# Designing a minibinder against phosphopantetheine adenylyltransferase

A helical tryptophan beside an accessible β-strand marks this site on phosphopantetheine adenylyltransferase, a coenzyme A biosynthesis enzyme from Symbiobacterium thermophilum. Every structure and binding outcome here is computed, and none comes from measurement.

Target sequence: MIKAVCPGSFDPVTLGHLDIIERAARTFDEVVVAVLTNPRKEPLFTVEERLEMLREATKHIPNVSVAAADGLLVDFARQQGCRVIVKGLRPIQDFEYEWQMGAVNRQLDGNIETCFLMSRIEYAHLSSSIVRELAYFGRPTEGLVPPFTARRLREKFAKTQP

Starting binder, 93 residues: HDHGPKVIDQFSSKPALRRFIEYLFRRLLRYADPANRRIARRARRASRRGDYRRAARLVRRVIRRLERADQGDRDVRNALSAAEFTLGALEQM

Here is the predicted structure of the unmutated complex.
């Protein structure tokens, strides 16, 4: 039995993220989607909002659960009984930084391994940042994020318009 | 270059990586159709002998065949995912 963690800010979850989560869920026995918090950053969505969107996006995948993570990812992974961290990477991207961070995580806990999964080409340029920008300017996000997430993006900016 | 590894693994030790590779082959063999299962078994035997380059070549062949198959088929998707993880692990050996 191998349990994996798919970490990210998920602000919000995108179809690129969902693709990585689904591929991990097809391969590992259990997958935890971990919402990471960064106290030095102001996210568009609260942790609870991000958890809600992730739960909705993954409700069709029986071996996926969603949780918020404080502190170091390796400590969260240990607490969850996860032995594998799965991270998405875009093709043709320099990933030296992500590789170094994976090596640091393994030094911190040698029982935790990191797998980098290349994004499919159709999601190669899709990020939460791009999605947030499009939504800010009133552009549709359907086809880039799960349908529930597209609704929450529209609601978020309708409520914050001056 | 568009055929670079789909998964890149960082493991703390080679014995841990070898055990992970065996787990991944079992997942691949569970979902693969008979033709791809035969290729995957050959890849697994090569991996057990330490011939990781041959194992990786055989798994790449499985991936290419699965990429041409019907992505609406759940077993095709599951086999492809397992094969991608397997290739990434083998390439770290």

The binder's first strand pairs with the target's T114–M118 strand, next to that tryptophan, W99. Binder helix 1 lies against target I2, F28 and D29, while helix 4 follows the target helix carrying R23, R26 and T27. Each candidate mutates the binder and is compared with the baseline, the best design so far.

## Helix 4 and the target helix

The first candidate is N78→Y, at a helix 4 asparagine that only grazes target R26. Predicted binding is much stronger, and Y78 enters the baseline. The tyrosine rests against R26, and binder S81 trades its hydrogen bonds to target R23 and T27 for one to R26. An aromatic ring probably offers the arginine a broader surface than the small amide can.

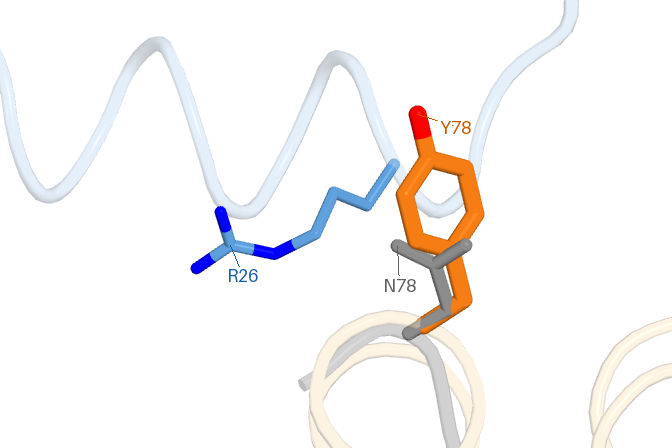
N78→Y beside target R26, with the old side chain gray, the new one orange and the target blue. Here and below, any dashes link polar atoms that lie close in one sampled model; a bond that most other predictions lack is treated as absent in the text.

F85→S changes a helix 4 phenylalanine that sits among target A24, T27, F28, V86, C115 and L117. The mutation is predicted to destabilize the complex severely, so F85 stays. No reliable bound arrangement emerges, but a small polar serine would presumably leave this largely hydrophobic pocket unfilled.

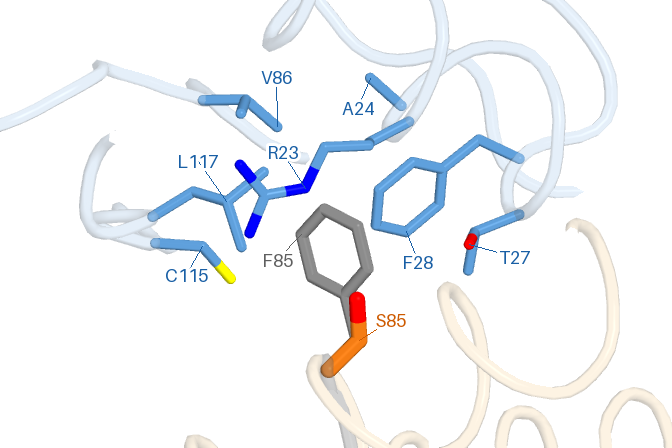
F85→S superimposed on the baseline pose, with target R23, A24, T27, F28, V86, C115 and L117.

A turn earlier in the helix, A82→L replaces an alanine in light contact with target T27. The modelled interaction gets far weaker, and the baseline keeps A82. The binder cannot be placed with confidence, perhaps because leucine is too large for the gap between the helices.

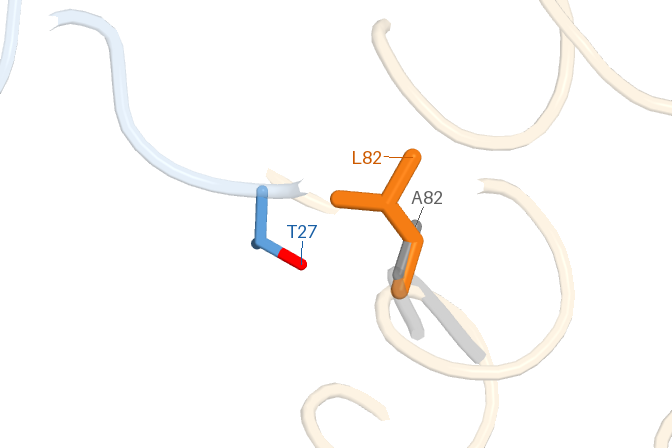
A82→L superimposed on the baseline pose, with target T27.

## The paired strand and the binder helices

K6→Y/I8→V alters the first strand and the loop leading into it. In the baseline, K6 skims target F116, L117 and M118, and I8 just reaches target T114. This candidate is predicted to bind much more tightly, and both mutations carry forward. Y6 and V8 make backbone hydrogen bonds with target M118 and F116, respectively. Farther along, binder Q10, F11 and S12 gain contacts with target A103, E113 and R106, although binder E84 loses its salt bridge to target R23. Both new residues suit extended backbones and may seat the strand better. Neither can be credited alone, and the starting design also shows those two backbone bonds.

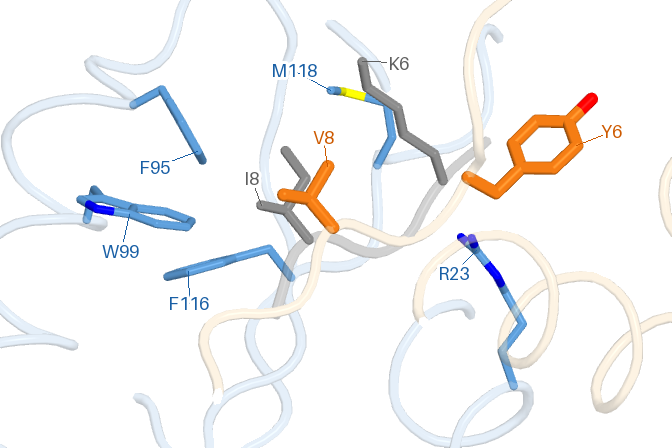
K6→Y/I8→V with target R23, F95, W99, F116 and M118.

Y23→M/Q92→F involves both interface helices. Y23, on helix 1, lies against target M1, I2, F28 and D29, and hydrogen-bonds to the D29 side chain and the backbone of T27 and D29. Q92, on helix 4, brushes target W99. Together the mutations are predicted to impair binding greatly, and neither is kept. F92 settles against W99, but M23 retains only the I2 contact. Losing the tyrosine's hydrogen bonds is the likeliest cost, though the two effects are not separated.

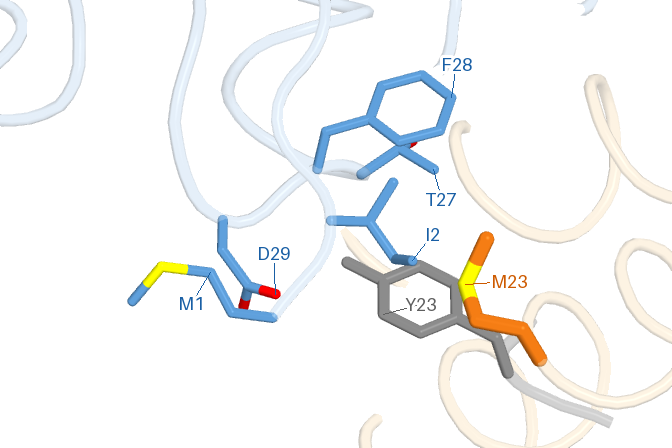
Y23→M with target M1, I2, T27, F28 and D29.

Y78→D puts an acid in place of the tyrosine resting on target R26. Predicted binding is far weaker, so Y78 remains. Despite the opposite charges, the prediction yields no dependable complex. This suggests that position 78 needs a broad packing surface, which neither aspartate nor the original asparagine supplies.

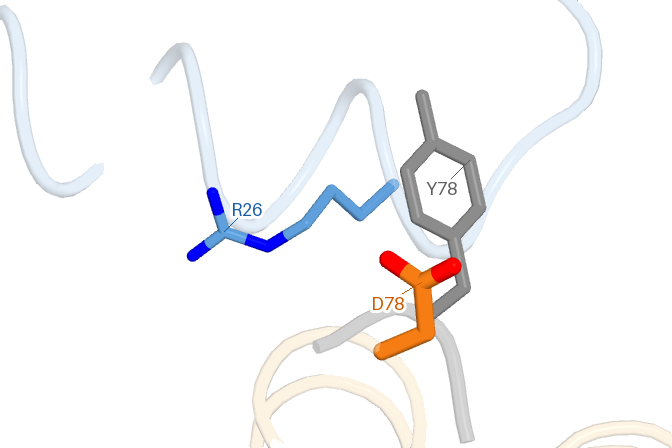
Y78→D beside target R26.

Back on the strand, D9→V replaces an aspartate with only marginal contacts to target W99, T114 and C115. The modelled interaction gets stronger, and V9 joins the baseline. The valine packs against C115, while binder Q10 gives up its hydrogen bond to target A103 and binder Y23 loses contact with target M1. A nonpolar, strand-favoring side chain plausibly suits the cysteine's surroundings better than a charge does.

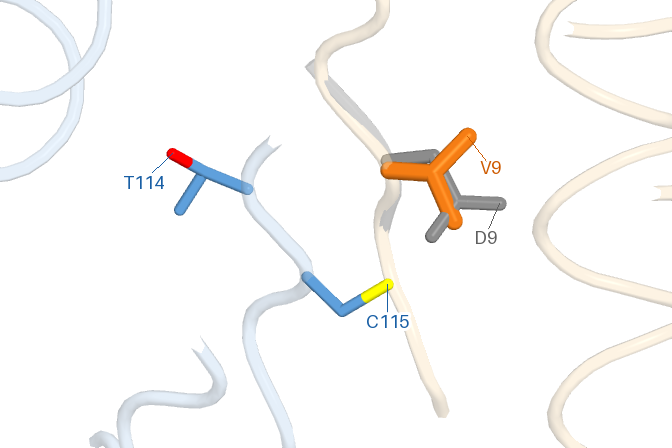
D9→V with target T114 and C115.

## The contact face of helix 4

A82→V returns to the alanine that lightly touches target T27. Predicted binding is essentially unchanged, and A82 stays. Valine makes fuller contact with T27, but binder S81 exchanges its bonds to target R23 and T27 for one to R26, and binder R27 loses its bond to the R26 backbone. The gap seems to admit valine, though not leucine, with gains and losses roughly cancelling.

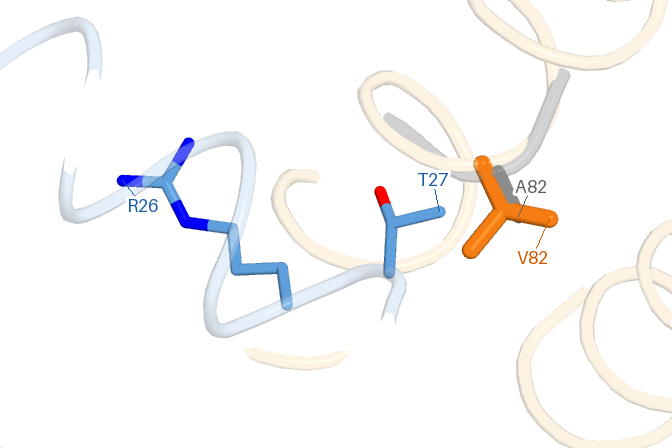
A82→V with target R26 and T27.

F11→Y/F85→W enlarges two aromatics: F11, in a loop against target E113, and F85, against target T27, F28, C115 and L117. The pair is predicted to destabilize the complex markedly and is dropped. Y11 keeps the E113 contact, and W85 adds target V86 and a hydrogen bond to T27. However, binder F20, Y23 and R77 lose their packing against target C115, F28 and R26, respectively. The larger indole may displace its neighbors, although a contribution from Y11 cannot be excluded.

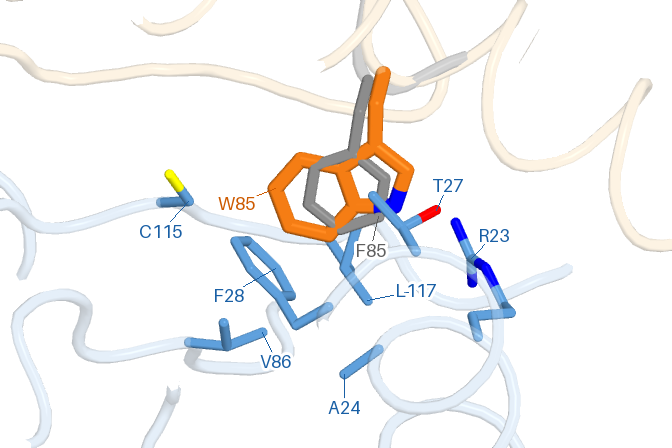
F85→W with target R23, A24, T27, F28, V86, C115 and L117.

S81→V replaces a serine that touches target R26 and hydrogen-bonds to target T27 and the R23 backbone. The candidate is predicted to bind more weakly, leaving S81 in place. Valine lies against R23 and R26 but has no hydroxyl, and the packing apparently does not make up for the missing bonds.

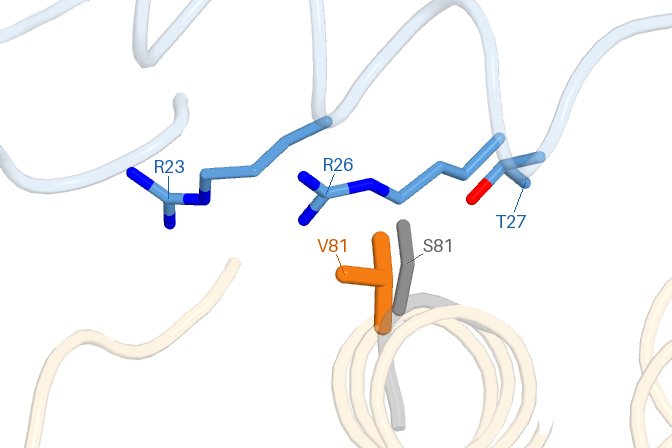
S81→V with target R23, R26 and T27.

Y78→F removes the hydroxyl from the ring against target R26. The modelled interaction holds about steady, and the baseline retains tyrosine. Phenylalanine also packs against R26. Taken with the asparagine and aspartate results, this points to the ring as the useful feature.

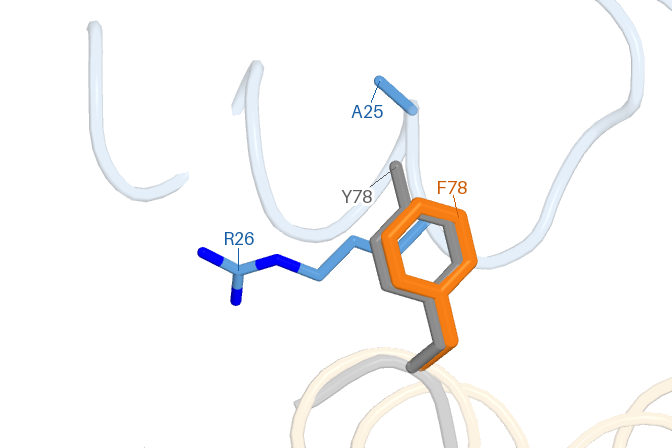
Y78→F with target A25 and R26.

## The charged rim

In P5→N/R27→F, the loop proline starts out against target R120. Binder R27, on helix 1, forms a salt bridge with target D29, touches target T27 and hydrogen-bonds to the backbone of target R26 and T27. Predicted binding is much weaker, and both mutations are discarded. The bound arrangement is too uncertain to show new contacts. Phenylalanine cannot reproduce the arginine's polar interactions, which is a plausible cause, but losing the rigid proline may also matter.

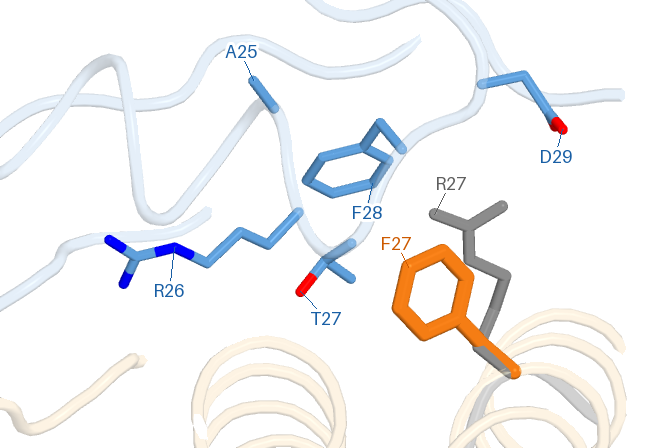
R27→F superimposed on the baseline pose, with target A25, R26, T27, F28 and D29.

R77→L changes a helix 4 arginine that leans on target R26, positive charge beside positive charge. Predicted binding stays about the same, so R77 remains. Leucine preserves the packing without the charge, and binder V8 gains contact with target F95. The like charges therefore seem to cost little.

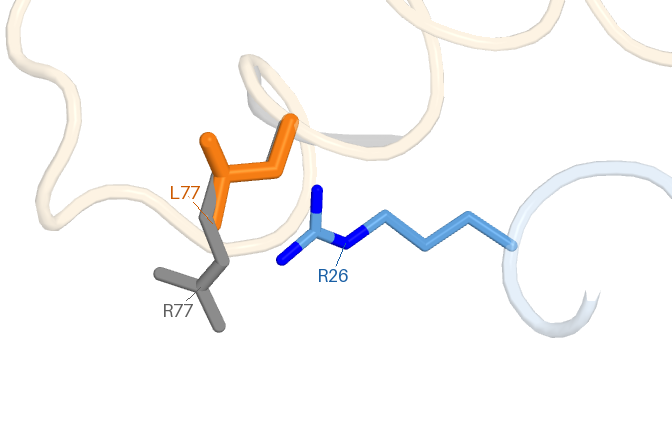
R77→L beside target R26.

## Nonpolar contacts of helix 1 and the strand

F20→I replaces the helix 1 ring that contacts target I2, F28 and C115. It is predicted to impair binding substantially, and F20 is retained. Isoleucine loses those partners and meets target E113 instead. The shorter, branched side chain probably cannot span the hydrophobic patch.

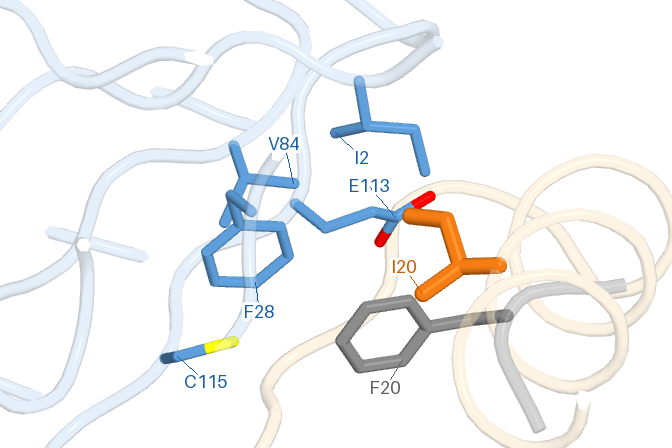
F20→I with target I2, F28, V84, E113 and C115.

V8→I/F20→L combines another replacement of that ring with a reversion of V8, which touches target W99 and pairs with the target F116 backbone. The modelled interaction gets weaker, and the baseline stands. I8 keeps the backbone bond and shifts its packing to target F95, while L20 only grazes target I2 and F28. As with isoleucine at position 20, poor coverage of the patch is a likely cause, though the reversion may contribute.

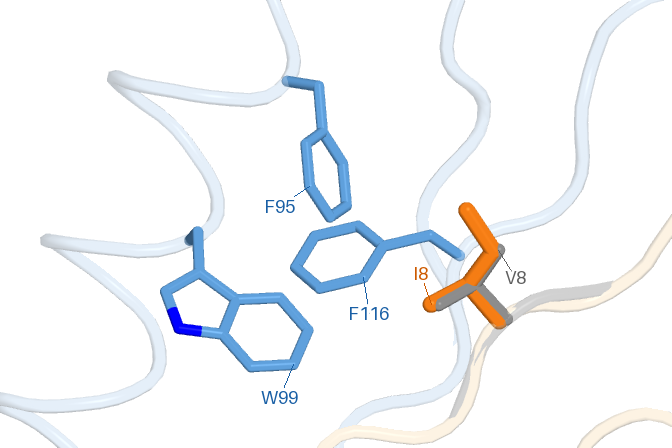
V8→I with target F95, W99 and F116.

## The whole interface

The best design carries K6→Y/I8→V/D9→V/N78→Y. It has a confidently modelled interface and is predicted to bind much more tightly than the start.

Final sequence: HDHGPYVVVQFSSKPALRRFIEYLFRRLLRYADPANRRIARRARRASRRGDYRRAARLVRRVIRRLERADQGDRDVRYALSAAEFTLGALEQM

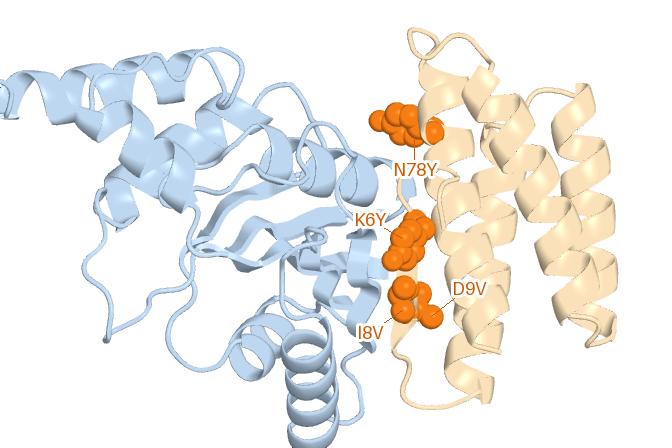
The final complex, with the target pale blue, the binder pale orange and side chains that differ from the start as orange spheres.

The predictions favor a binder that pairs its backbone with target T114–M118 using strand-friendly residues: Y6 and V8, supported as a pair, and a nonpolar V9 against target C115. They favor phenylalanines at binder positions 20 and 85, over the patch around target F28 and C115, and tyrosine or phenylalanine at 78, against target R26.

Around target T27 and D29, they favor hydrogen-bonding side chains: serine at binder position 81 and probably Y23 and R27, each tested only in a double mutant. Position 77 tolerates arginine or leucine, and position 82 alanine or valine. The predictions argue against leucine at 82, short polar residues at 78 or 85, branched aliphatic residues at 20 and, less certainly, tryptophan at 85.